# Reading the interface of a minibinder for a DUF503 protein

The target is a DUF503 domain-containing protein from Gammaproteobacteria; the sequence here may be one domain of it. The site lies mostly across its β-strands and neighboring loops, where hydrophobic side chains sit beside charged ones.

Target sequence: MHIVILTLTFTLPGCGSLKEKRQRMGGLHERFGRSPSVAVCESGERDRHDASEWTFVIVGLSKREIESQCREIEEKIERIVDARVMNVEREFI

Starting design, a helical minibinder of 65 residues: LKGVRDPAFRAEAEEILAELERKYDEGSDLTPDQIKSELASQVLRALLRANGMDAEEVVNVWSNN

The predicted pose of the binder on its target:
């Protein structure tokens, strides 16, 4: 099995509260934490309303499977999260 | 999060993987999906601990059902 650490950083222009941030981020725990192969949390900027950092740990049988999962996560985030993606970083273990 | 490329963290992640694979090989009651979920969760918790964060904030919705 293989492990990848996927980290996304965001800015939320015009976001004025943590409540608004939660609404605009679209429930990433609920959307991605239901998979047995994925663990996810907000890993930084928790006290800021205009920024967020999210870390995913993804487990798969092959690097190709993991790359496919990363692509799906990134593409879905672009569709559902009302925030600007500033950085995407993948690190295989 | 810092330290994703840190050799100490990477070694810990590999130890977690080896331990879970050993449990599976020794006739553990865990299914392949439970092993994957536990691996993903333990690695994320290890990374959070390495950064001084509360590892209990890791939510594994799959295992809570």
């Amino acid at each position: 099995m293989h492990i990848v650490i996927l980290t996304l950083t965001f800015t939320l222009p015009g976001c004025g509260s943590l409540k608004e941030k939660r609404q605009r981020m679209g429930g990433l725990h609920e959307r991605f934490g239901r998979s047995p192969s994925v663990a996810v949390c907000e890993s930084g900027e928790r006290d800021r309303h205009d920024a967020s950092e999210w870390t995913f740990v993804i487990v798969g049988l092959s690097k190709r499977e993991i790359e496919s999962q990363c692509r799906e996560i990134e593409e879905k985030i672009e569709r559902i999260v009302d925030a600007r993606v500033m950085n995407v970083e993948r690190e295989f273990i | 999060l810092k330290g994703v490329r840190d050799p100490a963290f990477r070694a810990e992640a590999e130890e977690i993987l080896a331990e879970l694979e050993r449990k599976y090989d020794e006739g553990s009651d865990l299914t392949p999906d439970q092993i994957k979920s536990e691996l993903a969760s333990q690695v994320l918790r290890a990374l959070l601990r390495a950064n001084g964060m509360d590892a209990e904030e890791v939510v594994n919705v799959w295992s809570n059902n």

Every structure and binding effect here is computed rather than measured. Each step makes one or two substitutions in the running best and is compared with it.

## Step 1: R10L

Binder Arg10, in helix 1, forms a salt bridge with target Glu91, hydrogen-bonds to the Phe92 backbone and touches Ile93. Would R10L make binding worse or better?

Prediction: Neither, so the starting design stays. Leucine keeps only the Ile93 contact, but binder Arg5 takes over the Phe92 bond, which may compensate.

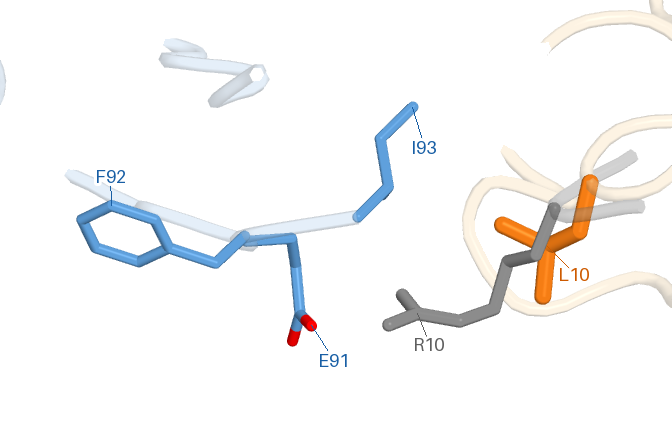
R10L, with the old side chain gray, the new one orange, and target Glu91, Phe92 and Ile93 blue. Here and below, any dashes link polar atoms that lie close in one sampled model; a bond that most other predictions lack is treated as absent in the text.

## Step 2: E21W and L44V

Binder Glu21, in helix 1, grazes target Met1, while Leu44, in helix 2, rests on target Ala39, Val40, Cys41 and Val57. What happens with E21W and L44V?

Prediction: Binding gets weaker, and both are dropped. Tryptophan lies against Met1, but the shorter valine loses Val40. Thinner hydrophobic packing is a plausible cause, though neither substitution is tested alone.

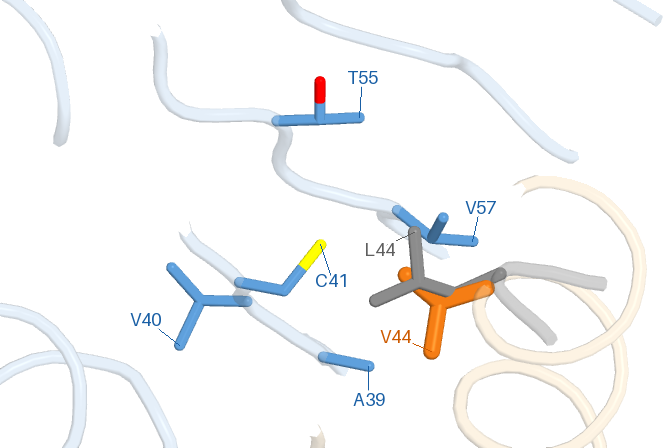
L44V beside target Ala39, Val40, Cys41 and Val57.

## Step 3: R5K and L17K

Arg5, in the binder's opening loop, pairs with target Glu91, and Leu17, in helix 1, touches target Met1. Would R5K with L17K beat the running best?

Prediction: Probably not; they'd be even, so neither is kept. Lys5 touches Glu91 without the salt bridge, while Lys17 adds a hydrogen bond to the Met1 backbone. Loss and gain may cancel.

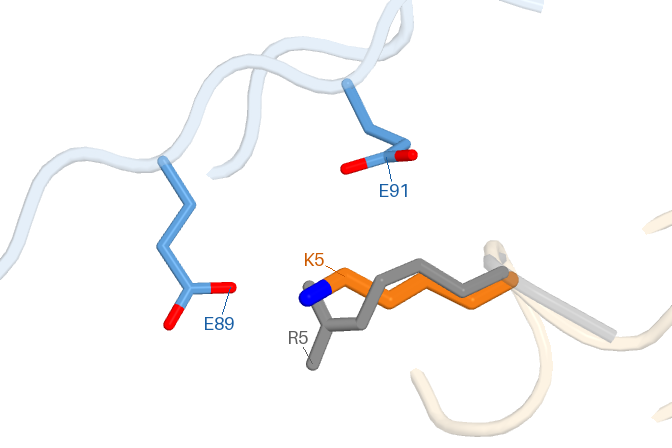
R5K near target Glu89 and Glu91.

## Step 4: W62Y

Trp62, in the binder's tail, has no lasting contact with the target. Would W62Y hurt binding or help it?

Prediction: Neither, and tryptophan stays. Tyrosine meets target His29, Cys41, Glu42 and Trp54, hydrogen-bonding to Glu42. These added contacts don't explain the tie.

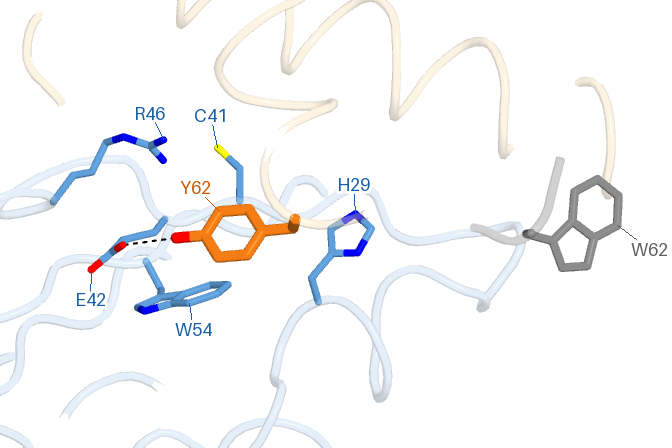
W62Y, with the old binder laid onto the new pose, near target His29, Glu42 and Trp54.

## Step 5: V4T

Val4, in the binder's opening loop, leans on target Ile5 and Glu91. What happens if we go with V4T?

Prediction: Binding is roughly unchanged, so valine remains. Threonine keeps both contacts, probably because it has much the same branched shape.

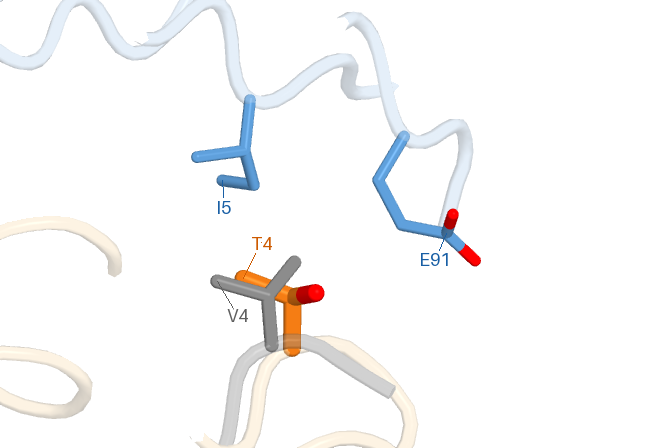
V4T beside target Ile5 and Glu91.

## Step 6: E21I

Binder Glu21 only brushes target Met1. If the E21I variant were built, would it beat the running best?

Prediction: Probably not; they'd tie, and Glu21 stays. Isoleucine finds no stable partner, and there seems to be little contact to lose.

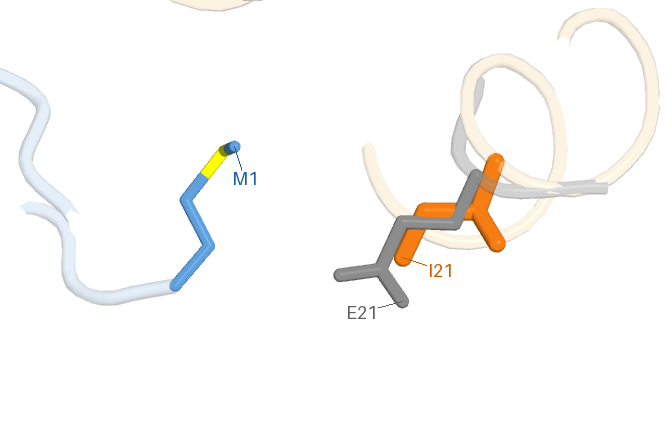
E21I with target Met1.

## Step 7: R10E and E57Y

Binder Arg10 engages target Glu91, Phe92 and Ile93, while Glu57, in helix 3, hardly reaches target Arg46. Would R10E with E57Y bind worse or better?

Prediction: Neither, so the pair is set aside. Glu10 lets go of the target, as might be expected of an acid facing Glu91, while Tyr57 settles against Arg46. One change may offset the other.

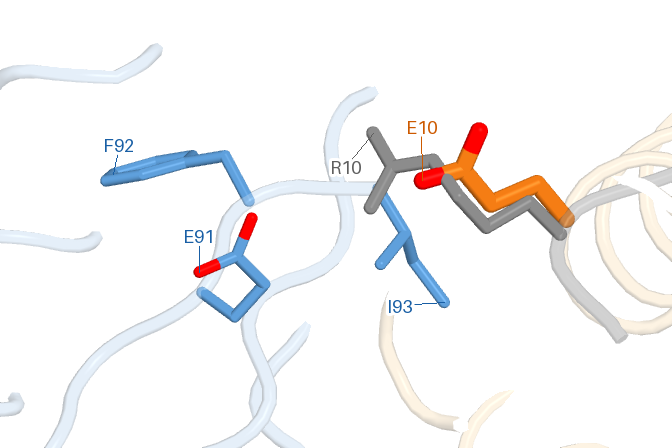
R10E with target Glu91, Phe92 and Ile93.

## Step 8: L1M

The binder's N-terminal Leu1 touches target Ser43 and Thr55 and makes a backbone hydrogen bond to Glu53. What does L1M do to binding?

Prediction: It improves, and L1M is carried forward. Methionine keeps Ser43 and the Glu53 bond but trades Thr55 for target Thr7. Its longer, flexible chain may fit these strands more comfortably.

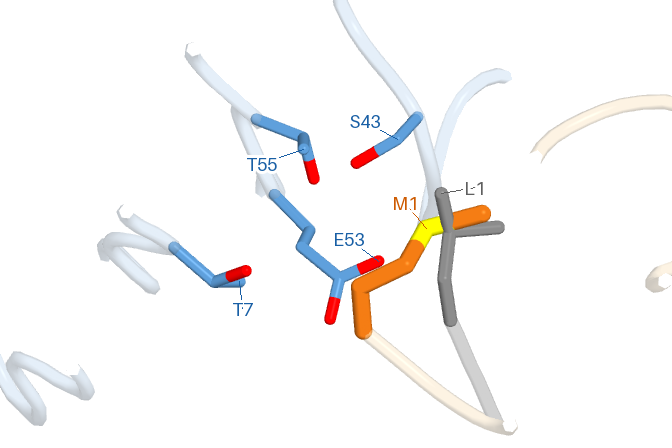
L1M among target Thr7, Ser43, Glu53 and Thr55.

## Step 9: K36F

Binder Lys36, in helix 2, lies against target Ser37 and Val59. Would a K36F variant outdo the running best?

Prediction: Most likely, yes, and K36F joins L1M. The ring contacts target Met1, Val59 and Leu61. Binder Tyr24 also reaches that Met1 and Leu61, and binder Ala40 reaches Val59. This hydrophobic patch probably suits a ring better than a charged chain.

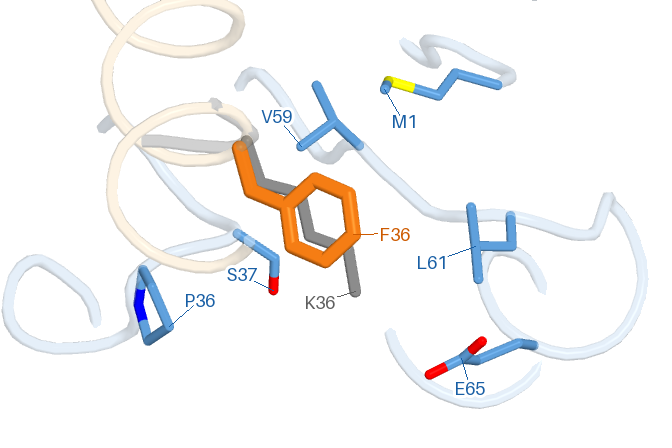
K36F near target Met1, Ser37, Val59 and Leu61.

## Step 10: E21Q

Binder Glu21 now touches target Met1 and hydrogen-bonds to its backbone. Hypothetically, would E21Q weaken binding or strengthen it?

Prediction: Neither, and the running best stands. Glutamine preserves both interactions, suggesting the charge is dispensable. Binder Ile35 and Leu39 replace Tyr24 against target Met1, and the N-terminal bond to target Glu53 goes.

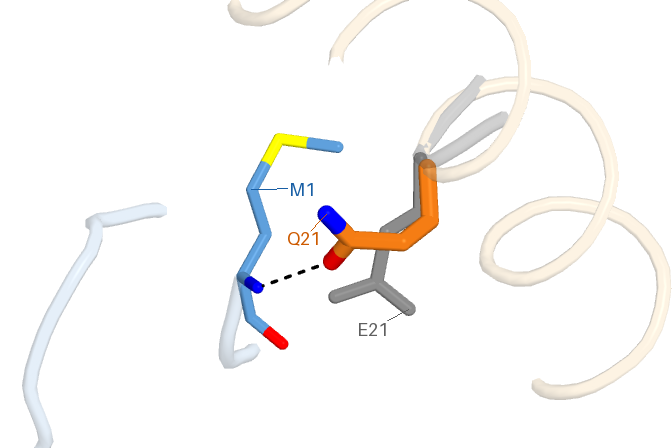
E21Q beside target Met1.

## Step 11: V43W

Binder Val43, in helix 2, nestles against target Ile3 and Val57. What happens if we choose V43W?

Prediction: Binding gets far weaker, so valine stays. Tryptophan keeps Ile3 but swaps Val57 for target Ile93, and binder Arg10 and Glu21 lose their hydrogen bonds to the target backbone. The bulky ring likely props the surfaces apart.

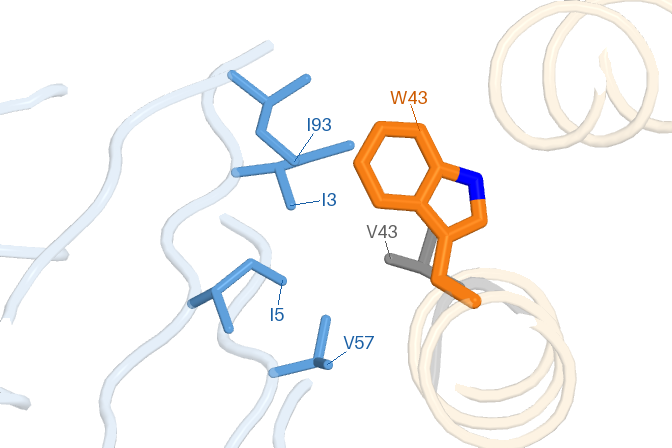
V43W among target Ile3, Ile5, Val57 and Ile93.

## Step 12: A40M

Binder Ala40, in helix 2, sits on target Val38, Ala39 and Val59. Assuming A40M were built, would it beat the running best?

Prediction: Probably not; it would fall short, so alanine stays. Methionine loses Ala39 and adds target Ser37, Val57 and Ile58, while binder Ser37 loses its backbone hydrogen bond and packing with target Pro36. The extra length may displace the helix.

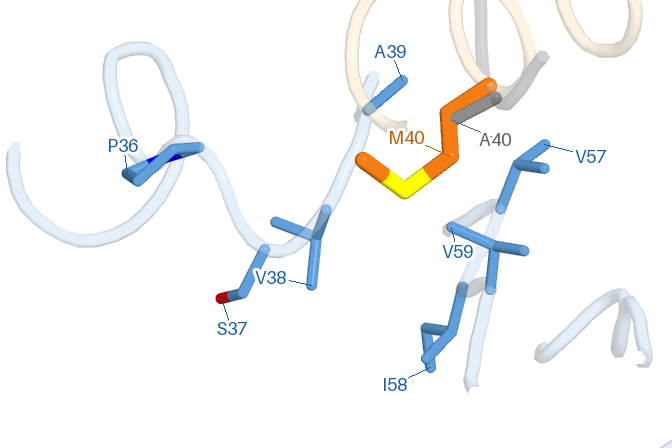
A40M near target Pro36, Val38, Ala39 and Val59.

## Step 13: E57R

Binder Glu57 now forms a salt bridge with target Arg46. Would E57R make this a worse binder or a better one?

Prediction: Neither, and Glu57 remains. Arginine lies against the like-charged Arg46 but hydrogen-bonds to the backbone of target Glu42, perhaps balancing the repulsion.

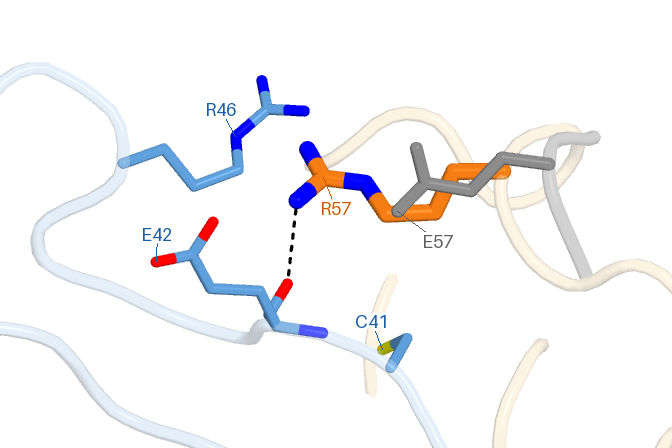
E57R near target Cys41, Glu42 and Arg46.

## Step 14: V43F and W62I

Binder Val43 contacts target Ile3 and Val57. Binder Trp62 now touches target Ser35 and Pro36 and hydrogen-bonds to the Arg34 backbone. What happens with V43F and W62I?

Prediction: Binding gets much weaker, and both are dropped. Phe43 exchanges Val57 for target Ile93, Ile62 makes no lasting contact, and binder Arg5 loses its salt bridge. The resemblance to V43W suggests crowding, though W62I may contribute.

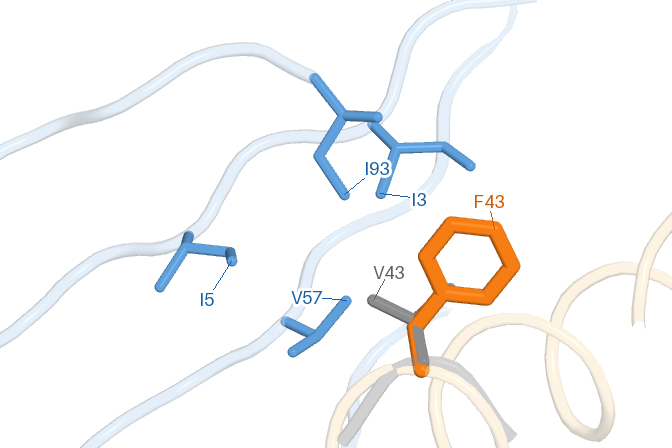
V43F among target Ile3, Ile5, Val57 and Ile93.

## Step 15: E21Q and V61A

Binder Glu21 hydrogen-bonds to target Met1, and Val61, in helix 3, skims target Gly33 and Arg34. Would E21Q with V61A beat the running best?

Prediction: Most likely, yes, and both are carried forward. Gln21 keeps its bond, and the Ala61 backbone hydrogen-bonds to target Arg22. Since E21Q alone ties, V61A appears to make the difference, by itself or with Gln21. A smaller side chain may let the tail settle against the target's helix.

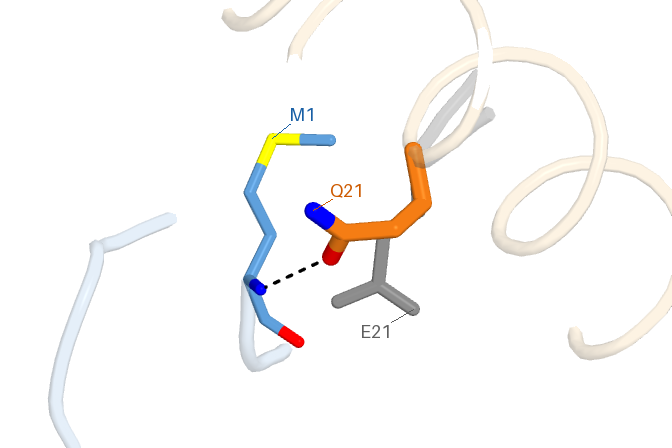
E21Q with target Met1.

## Step 16: F9Y and L20P

In binder helix 1, Phe9 lightly touches target Ile93, and Leu20 grazes target Met1. Would F9Y with L20P bind worse or better?

Prediction: Worse, so neither is kept. Both new residues contact those partners more fully, yet binder Ser37 loses its hold on target Pro36. Proline lacks the backbone NH that a helix uses and may distort the fold, but neither substitution is isolated.

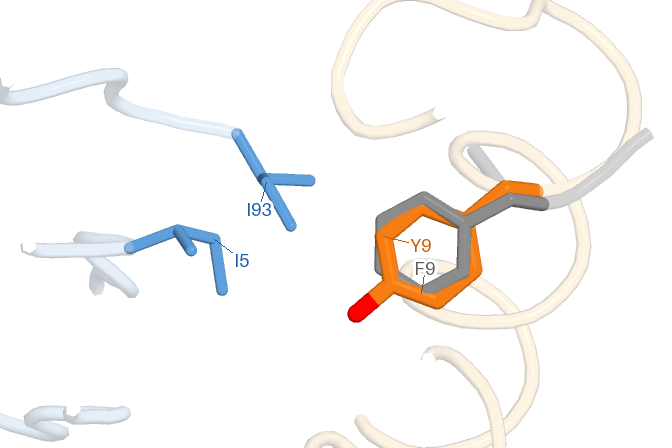
F9Y near target Ile5 and Ile93.

## Step 17: W62Y

Binder Trp62 now lies against target Arg22, Met25, Gly26, His29, Glu42 and Trp54, hydrogen-bonding to Glu42. What does W62Y do in this setting?

Prediction: Nothing really; binding is roughly unchanged, and tryptophan stays. Tyrosine reproduces these contacts, probably because it too offers an aromatic ring and a hydrogen-bond donor.

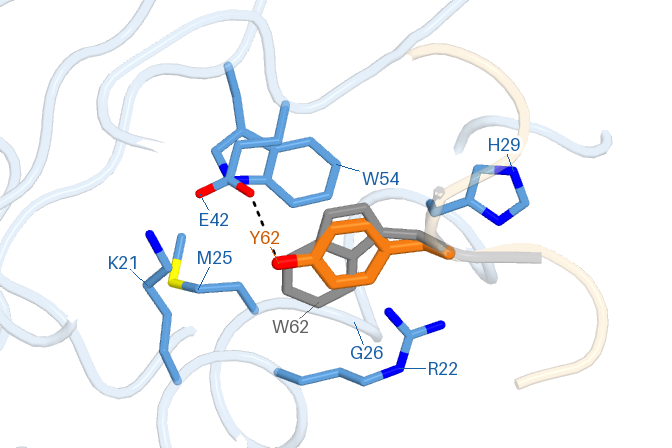
W62Y among target Arg22, Met25, His29, Glu42 and Trp54.

## What this target wants

The overall best carries L1M, E21Q, K36F and V61A, and is predicted to bind far better than the start, with a confidently modelled interface.

Final sequence: MKGVRDPAFRAEAEEILAELQRKYDEGSDLTPDQIFSELASQVLRALLRANGMDAEEVVNAWSNN

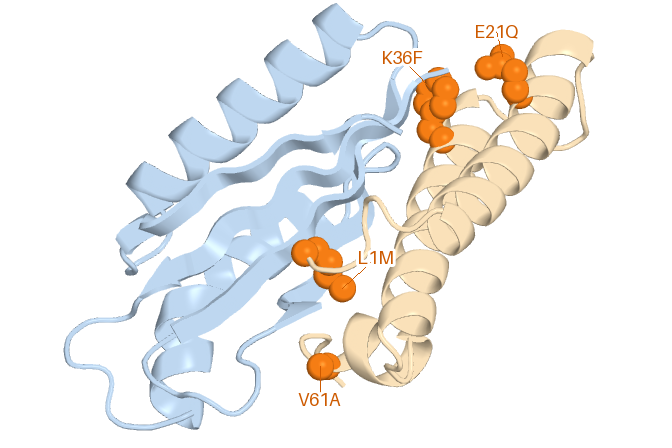
The final complex, target pale blue and binder pale orange, with side chains that differ from the start as orange spheres.

The predictions favor a closely fitted hydrophobic face on binder helix 2. Phe36 covers target Met1, Val59 and Leu61, while binder Leu39, Ala40, Val43 and Leu44 line the strands. Small alanine is preferred at position 40 and compact valine at 43.

Around that core, they favor methionine at binder position 1, and alanine at 61 alongside glutamine at 21. Either tryptophan or tyrosine serves at 62. The salt bridges from binder positions 5, 10 and 57 appear replaceable when other contacts form.

They argue against added bulk at positions 40 and 43 and, less certainly because the substitutions come in pairs, against shortening Leu44 or putting proline in helix 1.